# Reading substitutions in a minibinder against a methyltransferase

The target, a class I SAM-dependent methyltransferase from Pseudomonadota: MSAEPDAQRYFDGLYERSDDPWLLRERWYESRKRALTLAMLPDPHYARAYEPGCATGELTAELAVRCDALLAADLSADAVMLARRRVAHLGNVTIEQRAIPDDWPDGRFDLIVISELAYYLDESQLARLAARLEESLAPGGTIVACHWRQPIEGWPHSGDFVHAQLRARLPLARLSHYQDEDVLLDVWSSNAASVHRREAK

The starting design, a minibinder of 79 residues: MSEVVKQMGVAWVAIMMIKDLYFKRAYLEAKNKGGDPEIEAELAEARGLIKFFQKDLRDAWTRMKAAQAEEAREAAQNQ

Here is the predicted structure of the unmutated complex.
Amino acid sequence: MSAEPDAQRYFDGLYERSDDPWLLRERWYESRKRALTLAMLPDPHYARAYEPGCATGELTAELAVRCDALLAADLSADAVMLARRRVAHLGNVTIEQRAIPDDWPDGRFDLIVISELAYYLDESQLARLAARLEESLAPGGTIVACHWRQPIEGWPHSGDFVHAQLRARLPLARLSHYQDEDVLLDVWSSNAASVHRREAK
Amino acid sequence: MSEVVKQMGVAWVAIMMIKDLYFKRAYLEAKNKGGDPEIEAELAEARGLIKFFQKDLRDAWTRMKAAQAEEAREAAQNQ
Repeated sequence: MSAEPDAQRYFDGLYERSDDPWLLRERWYESRKRALTLAMLPDPHYARAYEPGCATGELTAELAVRCDALLAADLSADAVMLARRRVAHLGNVTIEQRAIPDDWPDGRFDLIVISELAYYLDESQLARLAARLEESLAPGGTIVACHWRQPIEGWPHSGDFVHAQLRARLPLARLSHYQDEDVLLDVWSSNAASVHRREAK
Repeated sequence: MSEVVKQMGVAWVAIMMIKDLYFKRAYLEAKNKGGDPEIEAELAEARGLIKFFQKDLRDAWTRMKAAQAEEAREAAQNQ
């Protein structure tokens, strides 16, 4: 008769091991996902980008090198604190605490990154997210979405579901699409030109 | 912080735990070729924790939906 699983001990143990308690730096899935996300972006540089759900700032730090200004946000005060520490050496990054979609930043963005976030939202929140994305996207701007595909029993939305919902609601061209068994990525833009056509301009 | 936002936070933590445990379970299943009792004990723990957090998710969803319905009723009454 072994002891019952102790979720609190498991949770506490993750924090004691690392300032990256979700192993976002160390897992190959995570580093591969970030590399795919960056490679799929159609422009080499963006004026003002938004990354809601930034967690501990791993993707934030990588995005920053391609942005004049990057705003990132997370619901978790702890995540915000860790992300601020990670990007403290970068002068172009601001990290805020926000609960999307209802607490949405002002202004327009030529890049918005929705990574591992939308499956937390119900259908009405997804509709509001899509509206916020459309309202705040600068002319010719780009939205990239990237989500884990494996179903999670006990939670009704998969990555596939939320990408289908965003596809249906966003009146934007889909520039590219990637999927494998684990991850799904879509890139939408109001500028339908491919990378090669964008460079000719 | 609203109850909807609070339950979104609970769901976020639970999903992060489940994703970590999915990787741990897969690793242990790959190592478990001959029924090593220590590996079997670790698998049982990982599977139990997955079920625990899946319950947290179901509960968080239920609470989030209830809170959203209450907020909608209050908004309608204040018009």

The site on the target combines aromatic residues, including Tyr10, Tyr120, Trp148 and Trp155, with charged ones such as Arg27, Asp74, Glu116 and Asp122. The binder meets it with two helices. All structures and binding effects described here are computed, and however reasonable they look, none has been measured. Each round makes a substitution in the current lead, the best design so far, and is judged against it.

## Round 1: Y22N

Binder Tyr22 sits in the first helix. What happens when it becomes asparagine?

Result: Predicted binding is weaker, and the starting design remains the current lead. Tyrosine only grazes target Trp148, Pro151, Ile152 and Glu153, while asparagine makes no lasting contact. Even loose cover from a ring may be useful on this largely nonpolar patch.

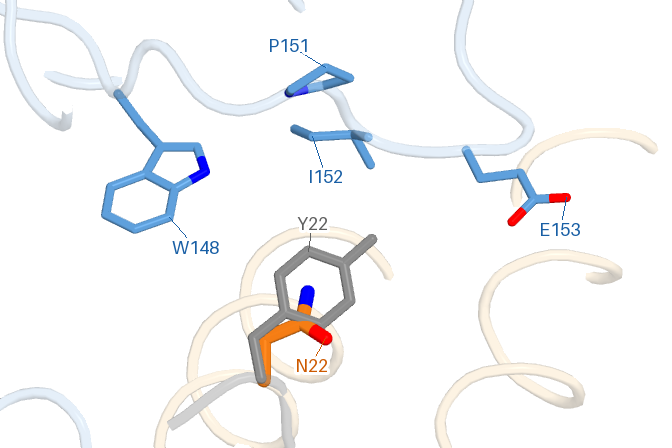
Y22N, with the old side chain in gray, the new one in orange, and target Trp148, Pro151, Ile152 and Glu153 in blue. Dashes in these pictures mark polar contacts in a single prediction; the description keeps to bonds found in a majority of the models.

## Round 2: M64K

How does lysine fare in place of Met64, in the binder's second helix?

Result: M64K is predicted to be advantageous and is carried forward. Methionine merely brushes target Tyr120, Gln125 and Trp155. Lysine forms a salt bridge with target Asp122 and a hydrogen bond to Gln125, suggesting that a long, positive hydrogen-bond donor suits this polar spot.

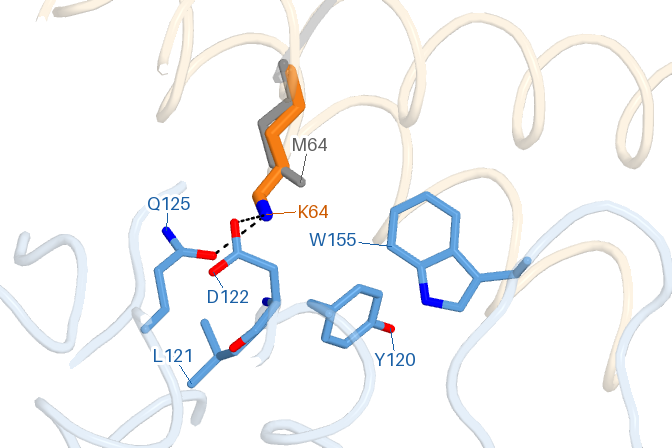
M64K beside target Tyr120, Asp122, Gln125 and Trp155.

## Round 3: F53V

What follows when Phe53, in the binder's second helix, becomes valine?

Result: Predicted affinity decreases, so Phe53 stays. Its ring rests against target Ala7, whereas valine finds no stable partner. Both are hydrophobic, but valine is probably too short to reach the target helix.

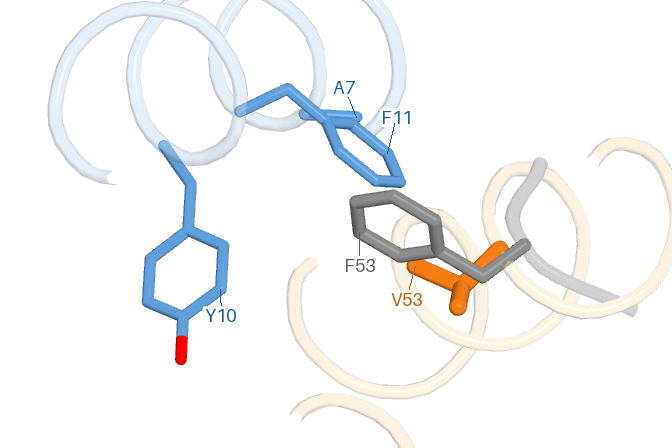
F53V near target Ala7, Tyr10 and Phe11.

## Round 4: L57V

One turn along the same helix, what does valine do in place of binder Leu57?

Result: The design is less likely to bind, by the model, and Leu57 is retained. Leucine lies against target Trp155, a contact that the shorter valine fails to hold. Elsewhere, binder Ile15 loses target Tyr119, and binder Lys65 loses its salt bridge to target Asp122. Leucine may therefore help seat both helices.

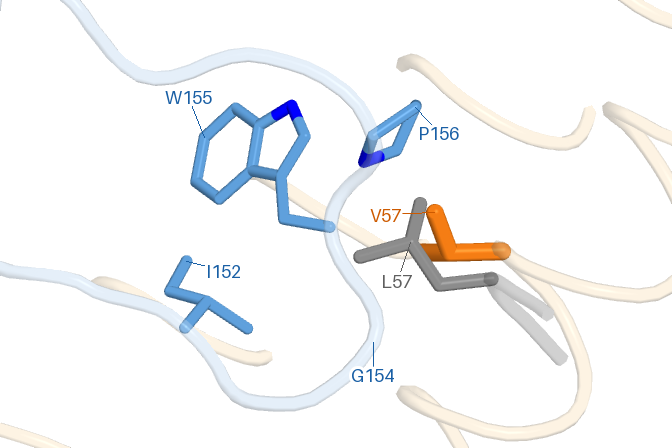
L57V with target Ile152, Gly154, Trp155 and Pro156.

## Round 5: M16V

What is the effect of exchanging Met16, in the binder's first helix, for valine?

Result: M16V is predicted to be tolerated, with no clear gain, so it is not adopted. Methionine has no persistent target contact in the current lead, and valine only skims target Leu14 and Tyr120. Little seems to be lost or added.

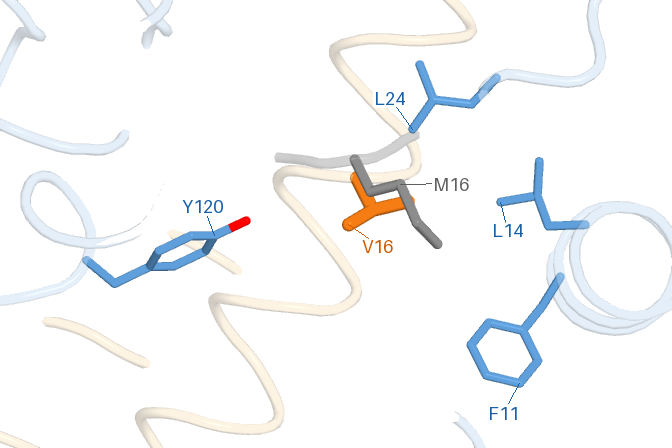
M16V among target Phe11, Leu14, Leu24 and Tyr120.

## Round 6: K19V

How does the design respond when Lys19, in its first helix, becomes valine?

Result: The substitution is expected to reduce affinity and is set aside. Both side chains touch target Trp148, but only lysine can form the salt bridge with target Glu116. A new hydrogen bond from binder Tyr22 to the backbone of target Pro151 apparently does not make up for the missing charge pair.

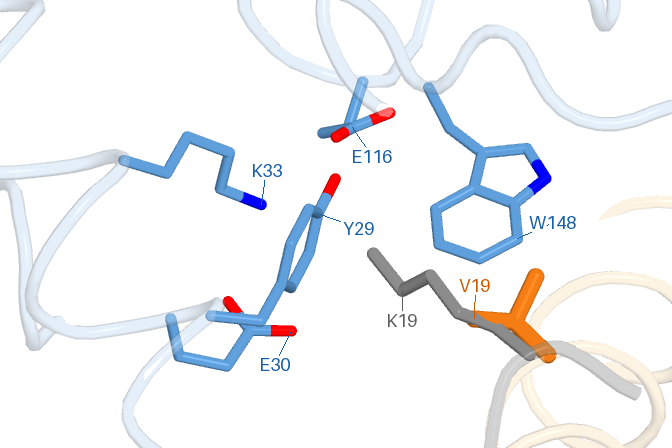
K19V alongside target Tyr29, Glu30, Lys33, Glu116 and Trp148.

## Round 7: K64F

What happens with phenylalanine in place of binder Lys64?

Result: Predicted binding is much weaker, and the current lead keeps lysine. The salt bridge to target Asp122 and the hydrogen bond to Gln125 give way to glancing contacts. A nonpolar ring can satisfy neither group, which probably explains much of the drop. Binder Asp20 also comes close to the like-charged target Glu26, and binder Phe23 loses target Arg27, although binder Lys24 and Tyr27 gain contact with target Trp22.

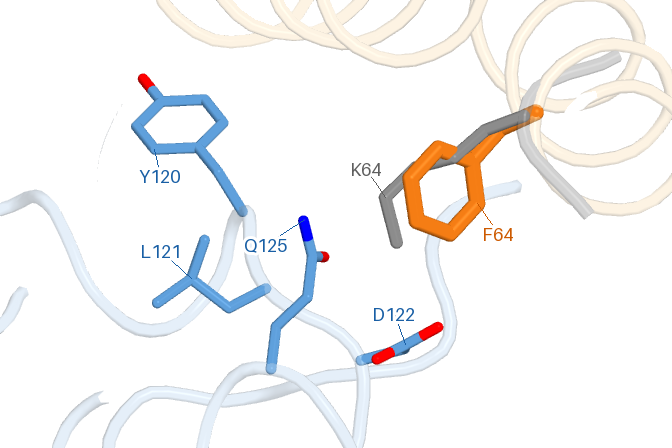
K64F next to target Tyr120, Leu121, Asp122 and Gln125.

## Round 8: W12R

Binder Trp12 lies in the first helix. How does arginine compare?

Result: Predicted affinity increases, and W12R joins the current lead. Arginine preserves the packing against target Tyr120 and adds a salt bridge with target Asp74, while binder Asp20 gains contact with target Arg25. A slimmer side chain with a polar tip may fit here better than the bulky indole, so the gain need not come from charge.

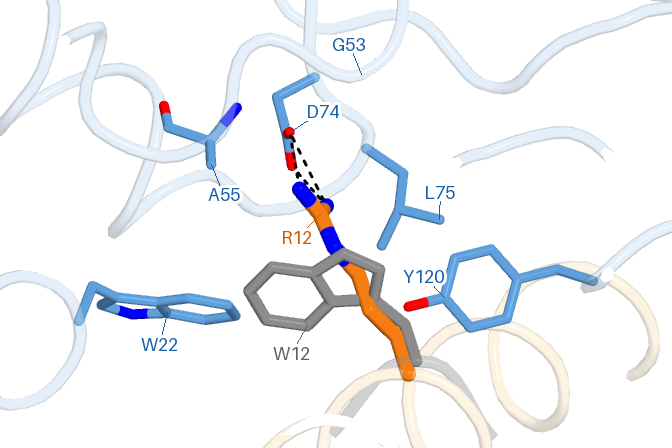
W12R with target Trp22, Asp74, Leu75 and Tyr120.

## Round 9: R12K

Does it matter if binder Arg12 becomes lysine?

Result: Predicted binding is about the same, and Arg12 stays. Lysine likewise pairs with target Asp74 and lies against Tyr120, so arginine's guanidinium group does not appear essential.

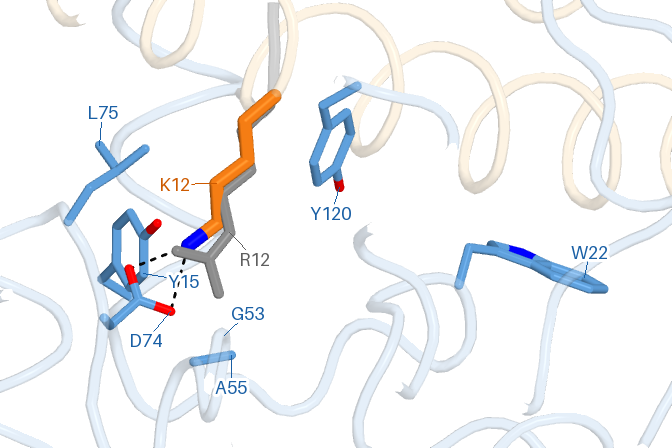
R12K near target Trp22, Asp74, Leu75 and Tyr120.

## Round 10: R12Y

What if binder Arg12 becomes tyrosine instead?

Result: This substitution is predicted to be tolerated, leaving the current lead as it is. Tyrosine keeps the contact with target Tyr120 but gives up the Asp74 salt bridge. Other contacts shift: for example, binder Lys24 and Tyr27 meet target Trp22, while binder Ile15 leaves target Trp155. Positive charge thus seems optional here, perhaps because the altered packing compensates.

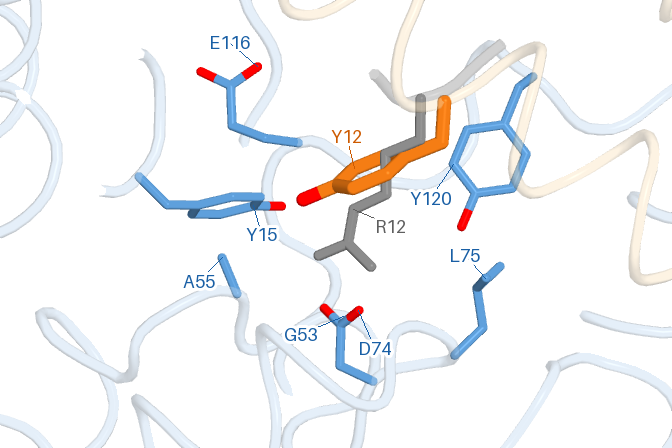
R12Y among target Tyr15, Asp74, Leu75, Glu116 and Tyr120.

## Round 11: K64R

How does arginine perform in place of binder Lys64?

Result: Predicted affinity is essentially unchanged, and lysine is kept. Both residues donate hydrogen bonds to target Gln125 and the backbone of Tyr120. Arginine lacks the salt bridge with target Asp122, which suggests that this particular pairing is dispensable when a long, positive side chain maintains those hydrogen bonds.

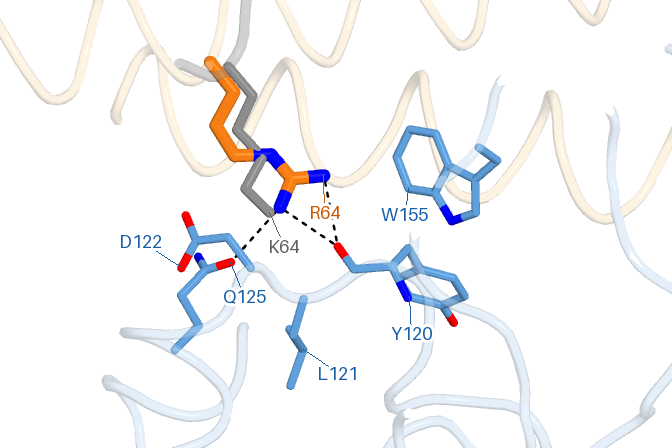
K64R beside target Tyr120, Asp122, Gln125 and Trp155.

## Round 12: F53L

What comes of replacing binder Phe53 with leucine?

Result: The design is about as likely to bind, by the model, so Phe53 remains. Leucine leans on target Tyr10 instead of Ala7. Some contacts change elsewhere, including loss of the hydrogen bond between binder Asp20 and target Tyr10. Taken with valine's outcome, this suggests that position 53 needs hydrophobic reach more than aromaticity.

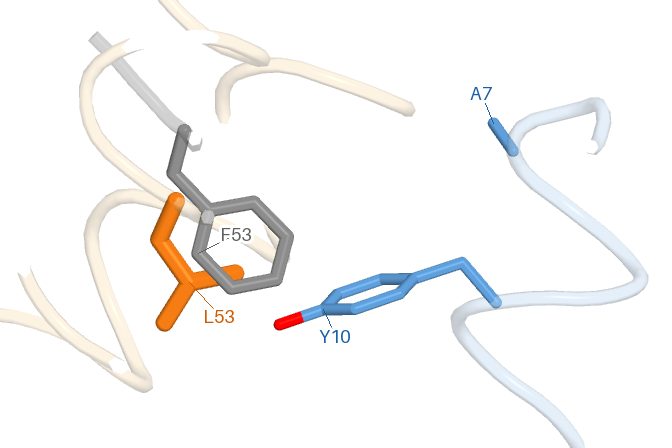
F53L with target Ala7 and Tyr10.

## Round 13: M8Y

Met8 sits early in the binder's first helix. What does tyrosine do there?

Result: M8Y is predicted to be damaging and is dropped. Methionine lightly touches target Leu75, Ile100, Leu121 and Gln125, whereas tyrosine settles against Leu75 and Tyr120. Binder Val5 also gains target Leu75, but binder Asp20 and Leu49 lose target Arg25 and Pro5, respectively. These mixed changes do not clearly explain the decline.

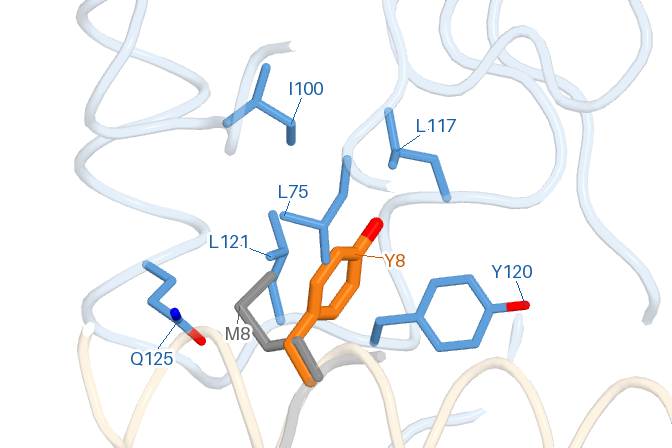
M8Y near target Leu75, Ile100, Tyr120, Leu121 and Gln125.

## Round 14: D56E

What is the effect of changing Asp56, in the binder's second helix, to glutamate?

Result: D56E is expected to enhance affinity and enters the current lead. Neither residue holds a contact with the target. Elsewhere, binder Val13 and Met16 gain target Leu14, and binder Lys19 gains target Tyr29. Meanwhile, binder Met16, Met17 and Asp20 lose target Trp22, Phe11 and Tyr10, respectively. Glutamate's greater helix propensity might help, but the contacts leave the cause unclear.

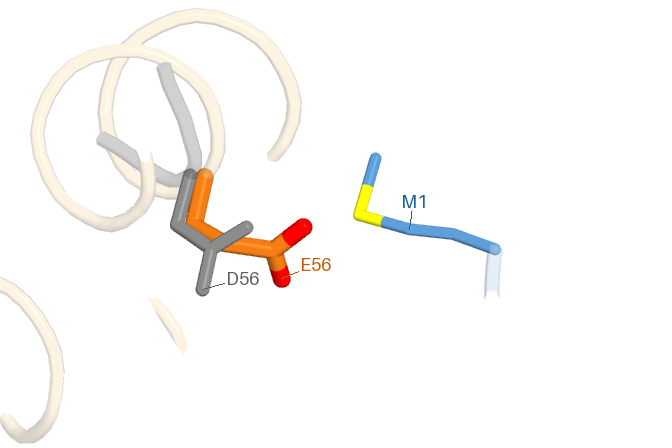
D56E shown with target Met1.

## Round 15: K64H

How does histidine compare with lysine at binder position 64?

Result: Predicted affinity decreases, so Lys64 stays. Histidine forms hydrogen bonds with target Asp122 and Gln125, but lacks the salt bridge and the bond to the backbone of target Tyr120. Shorter and mostly neutral, it probably serves this spot less well than lysine or arginine. Packing also changes elsewhere, with binder Ala11 gaining target Trp155 and binder Met8 losing target Tyr120, among other shifts.

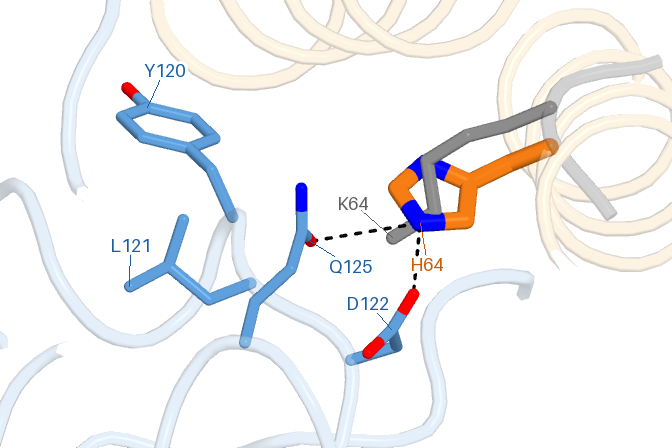
K64H alongside target Tyr120, Leu121, Asp122 and Gln125.

## W12R+D56E+M64K

The best design overall carries W12R+D56E+M64K: MSEVVKQMGVARVAIMMIKDLYFKRAYLEAKNKGGDPEIEAELAEARGLIKFFQKELRDAWTRKKAAQAEEAREAAQNQ

Its predicted binding is much stronger than that of the starting design, and its interface is modelled with confidence.

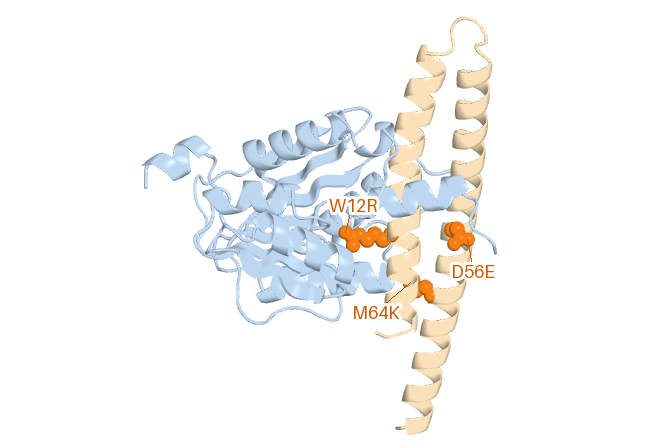
The whole final complex, with the target in pale blue, the binder in pale orange and the side chains of W12R+D56E+M64K as orange spheres.

## What this target wants from a binder

The predictions favor long, positive side chains at binder positions 19 and 64. In the final design, Lys19 pairs with target Glu30 and Glu116 while lying against Tyr29 and Trp148. At position 64, lysine or arginine donates hydrogen bonds to target Gln125 and the Tyr120 backbone, close to Asp122. Binder position 12 is more permissive: arginine, lysine and tyrosine all rest against target Tyr120 with similar predicted affinity.

The models also favor enough reach over the target's nonpolar surfaces: leucine at binder position 57 against target Trp155, phenylalanine or leucine at 53 against the target's N-terminal helix, and tyrosine at 22 beside target Trp148. Binder Ile15, Phe23 and Trp61 add broad packing, although no round tests them. Glutamate is preferred to aspartate at binder position 56, apparently for indirect reasons.

The predictions argue against valine at binder positions 19, 53 and 57, asparagine at 22, tyrosine at 8 and tryptophan at 12. At position 64, they disfavor methionine, histidine and especially phenylalanine.